# Nanobody design against Comamonas excisionase

The target was excisionase from Comamonas, or possibly one domain of it: MKQTETATAATRDTVRTDPGQEPSVDWVLAEKYEELTGVTPMAVHNRRRAGVWLDGKHCAVVARRLYVNIKEADKWIQSQISPRRLA

The starting nanobody, numbered sequentially along its chain, was: QVQLVESGGGSVQAGGSLRLSCAASGSTSRIYLVGWFRQAPGKEREGVAALLRKRGTQYYADSVKGRFTVSLDNAKNTVYLQMNSLKPEDTALYYCAALEDTPDLTGLDVDDWYWGQGTQVTVSA

The predicted pose of the binder on its target:
Amino acid sequence: MKQTETATAATRDTVRTDPGQEPSVDWVLAEKYEELTGVTPMAVHNRRRAGVWLDGKHCAVVARRLYVNIKEADKWIQSQISPRRLA
Amino acid sequence: QVQLVESGGGSVQAGGSLRLSCAASGSTSRIYLVGWFRQAPGKEREGVAALLRKRGTQYYADSVKGRFTVSLDNAKNTVYLQMNSLKPEDTALYYCAALEDTPDLTGLDVDDWYWGQGTQVTVSA
């Protein structure tokens, strides 16, 4: 199940040439994401380390700060309630 | 420890409405996502609707979008599912579910959610 990360950086030819390319309104510090949602920065970090959240898509480290893309995080949550995720 | 108790299920004619309630008790402060899932006989359990507790963002399965509305009363720790324009295909056991944020968890595996016991919804043609 966890290895269906297949969504790893390897799928991946979604190579980001400019990590700051997304509009800044979509990207917030992990601490701000916690303020908005209750999800802690440690949980974000662990999702990133496990490959569940991908750099350049759901999260990014810029200048040693961890950021979350709110829109991509929302899409991920939507996907997690699907029947396939429960099976 | 979180305990979830559903109510509001029952039988209704197609086109009718029902409102499900799910009361949460226990240590609820870390719950960030709440929602409703359903399982029809012979089918896999599927997500119906969910709500991000603090922000209020709502998520819906395509099959119920526009007909069902999820909402939350934080003062009562109760999540609701308003089901309108019900169809026979909506017949299922409906489960309330809640997810805590824990630093050790990376995904939304079924074992990571708290689940209620379910409430039956039956829609007659």

However plausible they seem, all structures and binding effects reported here were computed, not measured.

## CDR1 and CDR2 against the target

The first variant was p.Leu33Phe, in the binder's CDR1, where the leucine rested against Ile77 in a target helix. In silico, affinity declined relative to the starting design. The variant could not be placed reliably on the target, so its contacts were unknown. Phenylalanine is also hydrophobic, but its rigid ring may have been too bulky for the space.

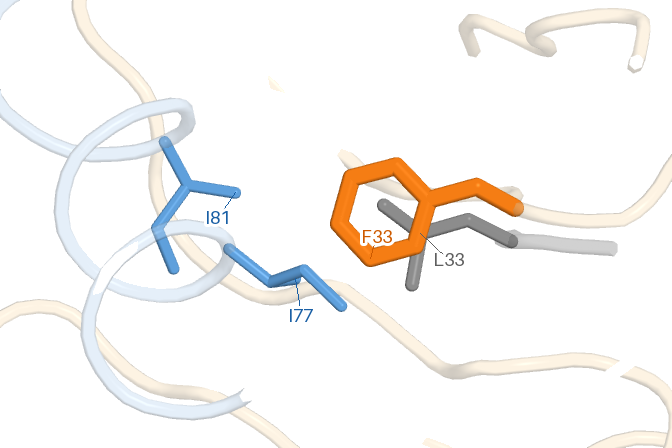
The p.Leu33Phe substitution near target Ile77 and Ile81, with the old side chain in gray, the new one in orange and target residues in blue. Each close-up shows one of several predicted models, with close polar atoms joined by dashes; the text goes by what most predictions agree on, which may be fewer bonds.

Next door, p.Tyr32Glu replaced a tyrosine that lay against target Val39 and hydrogen-bonded to target Arg47. If this substitution were made, binding would probably be compromised. No dependable pose emerged. Although glutamate could in principle pair with the arginine, it likely made a poor replacement for a ring beside the nonpolar valine.

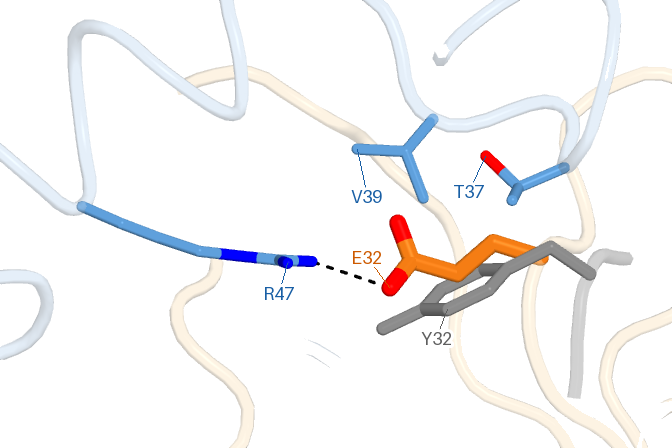
The p.Tyr32Glu substitution with target Thr37, Val39 and Arg47.

The variant p.Tyr32Phe/p.Leu52Tyr/p.Tyr59Arg changed the same tyrosine and two CDR2 residues. Leu52 had contacted target Thr37, while Tyr59 had hydrogen-bonded to target Asp74 and lain along Asp74, Ile77 and Gln78. In prediction, this looked like a far worse binder than the starting design. Its placement was uncertain, and the loss could not be assigned to any one substitution.

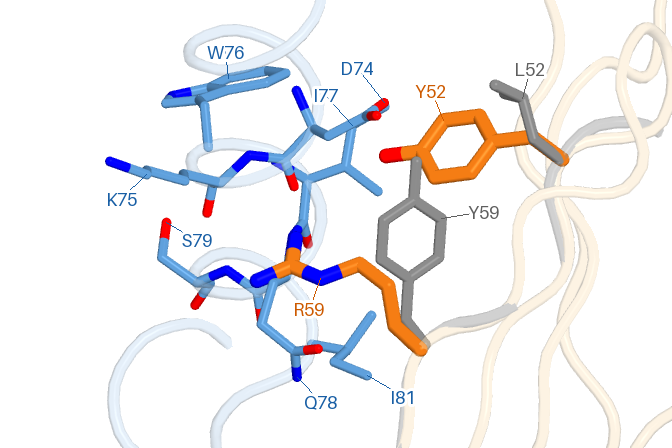
The p.Tyr59Arg and p.Leu52Tyr substitutions, laid onto the earlier design's pose, with target residues including Asp74, Ile77, Gln78 and Ile81.

In p.Leu52Tyr/p.Lys54Tyr/p.Pro103Ala, both CDR2 residues being replaced had touched target Thr37. Pro103, in CDR3, had sat against target Met42, with its backbone hydrogen-bonded to target Asn46. The computed verdict was reduced binding, again without a trustworthy pose. The added rings might have crowded CDR2, or losing proline might have loosened CDR3, but these effects could not be separated.

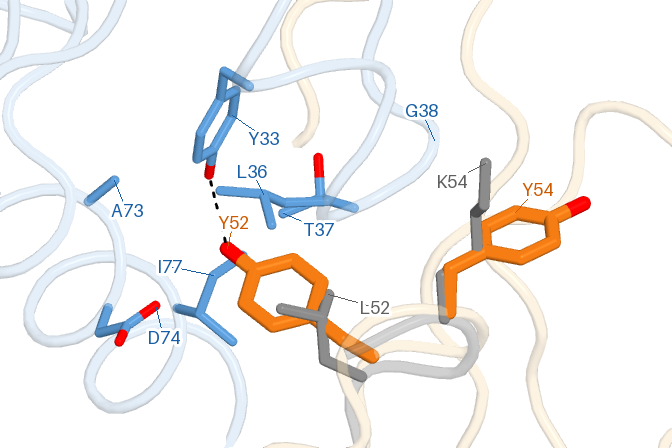
The p.Lys54Tyr and p.Leu52Tyr substitutions with target residues including Leu36, Thr37 and Gly38.

On its own, p.Tyr32Phe removed just the hydroxyl from the binder residue that met target Val39 and Arg47. Predicted affinity was on par with the starting design, which was retained. Phe32 kept the Val39 contact but not the hydrogen bond to Arg47, suggesting that the ring mattered more than the hydroxyl. Elsewhere, binder Leu108 reached target Val52, while binder Arg45, Leu52 and Arg55 lost their respective contacts with target Leu86, Thr37 and Leu36.

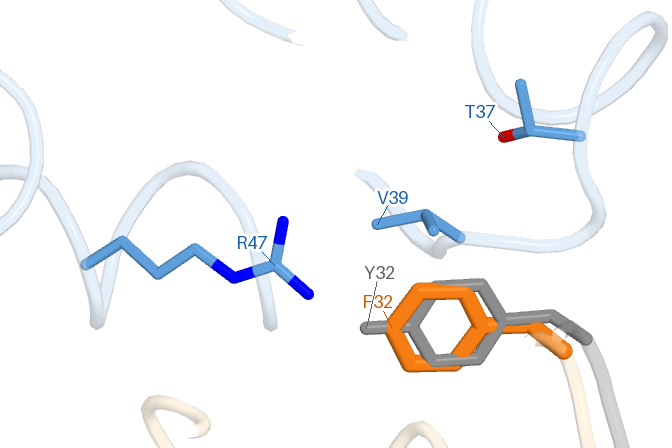
The p.Tyr32Phe substitution with target Thr37, Val39 and Arg47.

The substitution p.Arg55Glu reversed the charge of a CDR2 residue whose backbone hydrogen-bonded to that of target Leu36. With this change, binding would probably be weakened. The complex could not be modelled with confidence. A backbone bond alone did not explain a side-chain preference, though a new carboxylate might have been repelled by target Asp74 nearby.

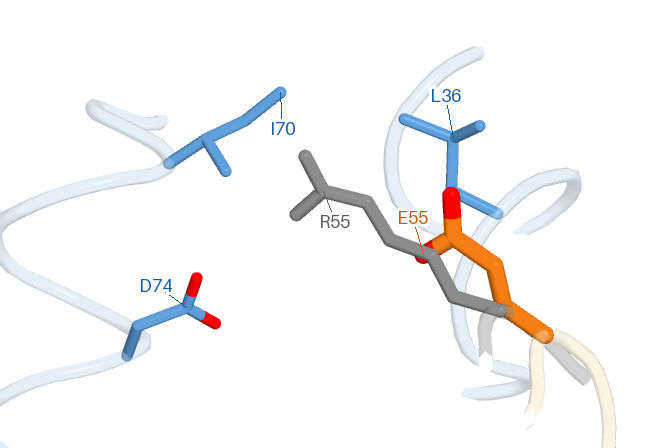
The p.Arg55Glu substitution with target Leu36, Ile70 and Asp74.

Also in CDR2, p.Tyr59Leu replaced the tyrosine that bonded to target Asp74 and covered Ile77 and Gln78. The variant looked like a worse binder in the model, and the starting design remained the best design so far. No pose was well supported. Leucine offers neither a hydroxyl for the aspartate nor a broad, flat face for the helix, and either absence could have mattered.

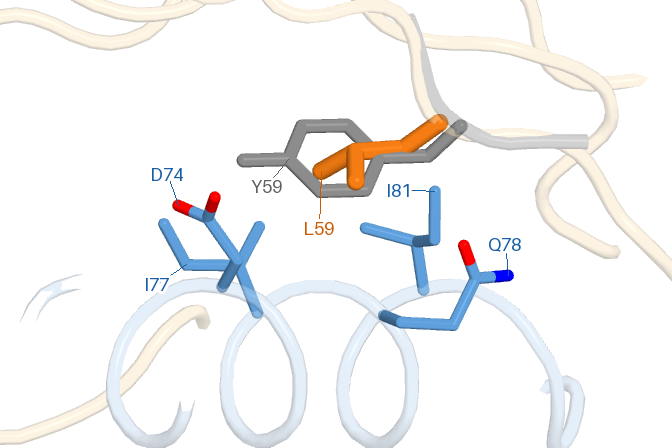
The p.Tyr59Leu substitution with target Asp74, Ile77, Gln78 and Ile81.

## CDR3 beside target Thr40 and Met42

The substitution p.Pro103Asp put an acid where the binder's proline had touched target Met42 and made a backbone hydrogen bond to Asn46. The predicted verdict was improved binding, and this became the best design so far. Asp103 kept both interactions and added a hydrogen bond to target Thr40. A short carboxylate is a good acceptor for a threonine, which plausibly accounted for the gain. Binder Leu108 also picked up target Ile77, while binder Arg45 lost target Leu86.

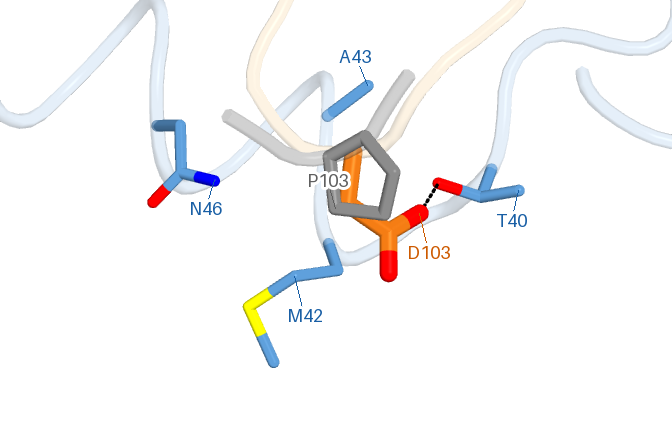
The p.Pro103Asp substitution with target Thr40, Met42, Ala43 and Asn46.

## Around target Ile77, Val39 and Thr37

With Asp103 in place, p.Tyr59Gln exchanged the binder's ring along target Asp74, Ile77 and Gln78 for a flexible amide. In silico, affinity fell far below that of the best design so far, and no reliable pose was found. Glutamine can donate hydrogen bonds, but that was evidently not enough. Together with the leucine result, this suggested that the site favored tyrosine's combination of an aromatic surface and a well-placed hydroxyl.

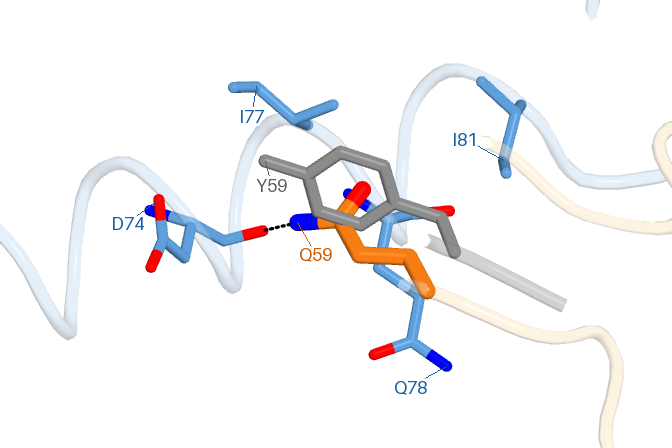
The p.Tyr59Gln substitution with target Asp74, Ile77, Gln78 and Ile81.

In CDR1, p.Leu33Ala cut the side chain facing target Ile77 down to a methyl group. If it were made, binding would probably be severely compromised. The variant's position on the target was unresolved, but alanine likely left a gap in the hydrophobic packing. Since phenylalanine had also fared worse, the site appeared to need something of leucine's size and shape.

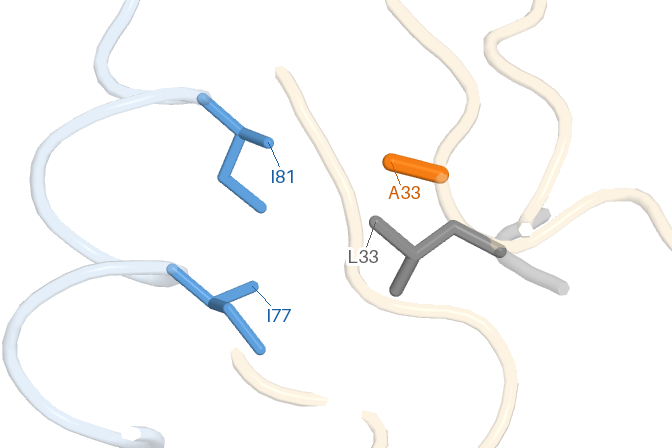
The p.Leu33Ala substitution with target Ile77 and Ile81.

The substitution p.Tyr32Trp enlarged the neighboring CDR1 ring, which by then touched target Val39 without bonding to Arg47. As modelled, it looked like neither a better nor a worse binder than the best design so far, and it was not kept. Trp32 contacted both Val39 and Ile77, but binder Leu108 lost Ile77, so the changes may have cancelled. Position 32 thus seemed to accept any of the aromatic residues tried.

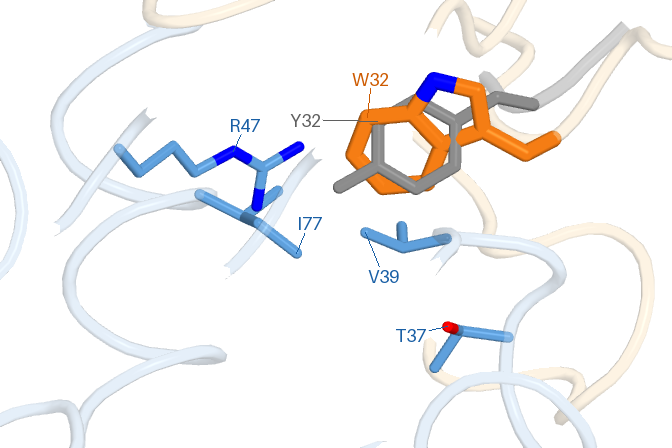
The p.Tyr32Trp substitution with target Thr37, Val39, Arg47 and Ile77.

In CDR2, p.Leu52Val shortened the side chain resting on target Thr37. The computed verdict was reduced binding. Val52 still touched Thr37, and binder Arg45 regained target Leu86, but binder Lys54 lost a contact with target Leu36 and Leu108 lost Ile77. The shorter, beta-branched valine may have filled the site less well and shifted the surrounding packing.

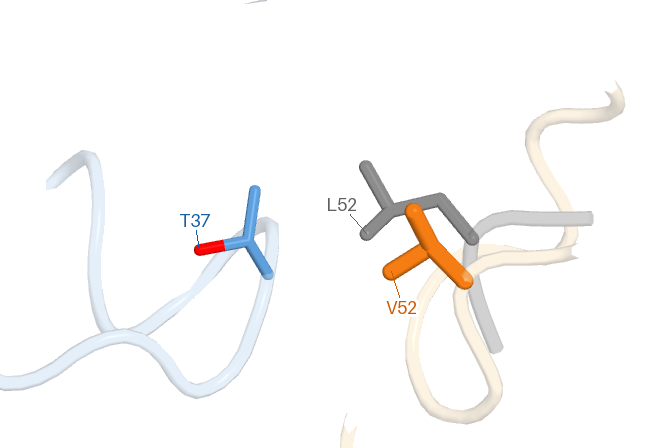
The p.Leu52Val substitution with target Thr37.

## CDR3 near target Trp76 and Val39

The substitution p.Leu108Tyr changed a CDR3 leucine that nestled against Trp76, Ile77 and Gln80 on the target helix. In silico, affinity improved over the best design so far, and the tyrosine was carried forward. Tyr108 gave up Ile77 but stayed against Trp76 and Gln80, hydrogen-bonded to target Arg47, and made a backbone hydrogen bond to Gln80. Its ring probably preserved the nonpolar packing while its hydroxyl linked the loop to another target helix.

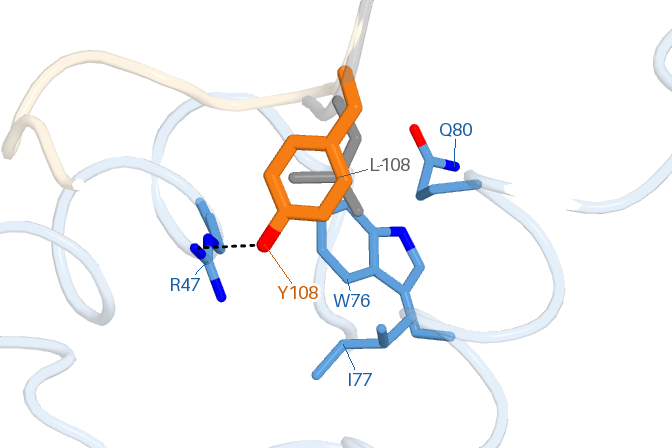
The p.Leu108Tyr substitution with target Arg47, Trp76, Ile77 and Gln80.

Earlier in the same loop, p.Asp101Phe replaced an aspartate that had originally hydrogen-bonded to target Thr40 but by this stage only grazed Gly38 and Val39. If this substitution were made, binding would probably be improved, and the variant became the best design so far. Phe101 lay across target Val39, Thr40 and Ala43, small side chains whose methyl groups suit an aromatic face. With binder Asp103 having taken up bonding to Thr40, the acid at 101 was probably dispensable.

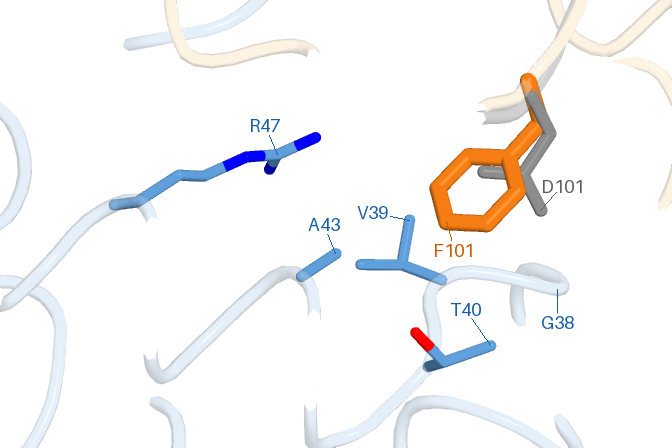
The p.Asp101Phe substitution with target Gly38, Val39, Thr40, Ala43 and Arg47.

## Binder loops near target Thr37 and Asp74

The variant p.Tyr32Phe/p.Leu52Met/p.Asp104Ser altered every CDR. Binder Tyr32 had contacted target Val39, Leu52 had contacted Thr37, and Asp104 had only brushed Asn46. In prediction, it looked like a better binder than the best design so far, and all three substitutions were kept. Each new residue touched the same partner as before, and binder Thr106 lost target Arg47, so the contacts did not explain the gain. Phe32 alone had been neutral in the starting design, but none of the three was isolated in this background.

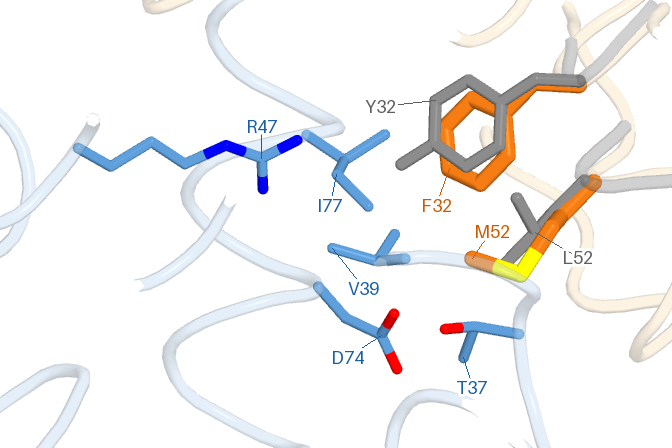
The p.Tyr32Phe and p.Leu52Met substitutions with target residues including Thr37, Val39 and Arg47.

In CDR2, p.Thr57His replaced a threonine that only just reached target Asp74. The predicted verdict was essentially unchanged binding, so the threonine stayed. His57 settled against Asp74, and binder Arg55 formed a salt bridge with the same aspartate. These extra contacts may have been offset by the cost of stripping water from the charged groups.

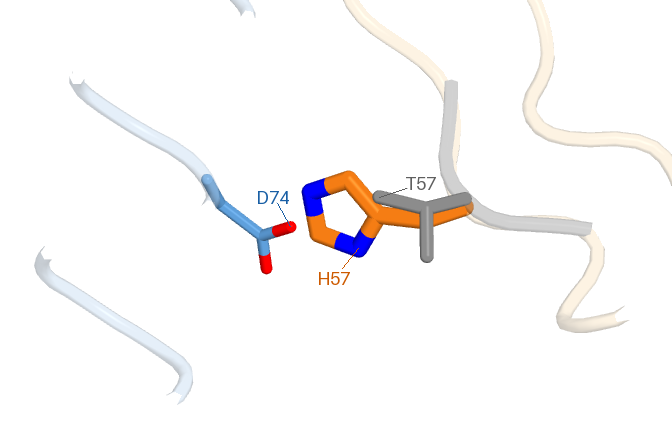
The p.Thr57His substitution with target Asp74.

## What the target favors

The best design overall carried p.Tyr32Phe/p.Leu52Met/p.Asp101Phe/p.Pro103Asp/p.Asp104Ser/p.Leu108Tyr. It had a confidently modelled interface and was predicted to bind far better than the starting nanobody.

Its sequence was: QVQLVESGGGSVQAGGSLRLSCAASGSTSRIFLVGWFRQAPGKEREGVAALMRKRGTQYYADSVKGRFTVSLDNAKNTVYLQMNSLKPEDTALYYCAALEFTDSLTGYDVDDWYWGQGTQVTVSA

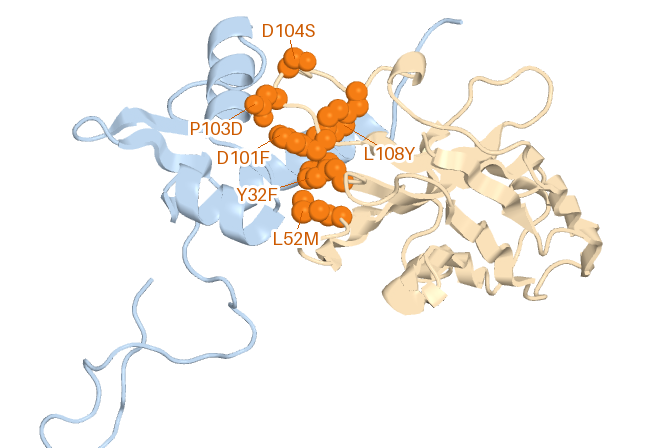
The whole final complex, with the target in pale blue, the binder in pale orange and the side chains that differ from the start as orange spheres.

Along the target helix from Asp74 to Ile81, the predictions favored keeping binder Leu33 against Ile77, and binder Tyr59 bonded to Asp74 and lying over Ile77, Gln78 and Ile81. Binder Phe37 and Trp113 against Ile81, and the backbone bonds from binder Gly47 and Tyr60, also supported this face, though none was varied.

The individually traceable gains in predicted binding all came from CDR3. The models favored an aromatic ring at binder position 101 over target Val39, Thr40 and Ala43, a short acid at 103 to bond with Thr40, and a tyrosine at 108 to pack against Trp76 and Gln80 while reaching Arg47. Position 32 suited an aromatic ring beside target Val39, with no apparent need for a hydroxyl. Position 52 accommodated leucine or methionine against target Thr37.

The predictions argued against shrinking or enlarging binder Leu33, replacing Tyr59, placing glutamate at 32 or 55, and shortening 52 to valine. Tyrosine at 52 was suspect, though it appeared only alongside other substitutions. Extra contacts from tryptophan at 32 or histidine at 57 brought no predicted benefit.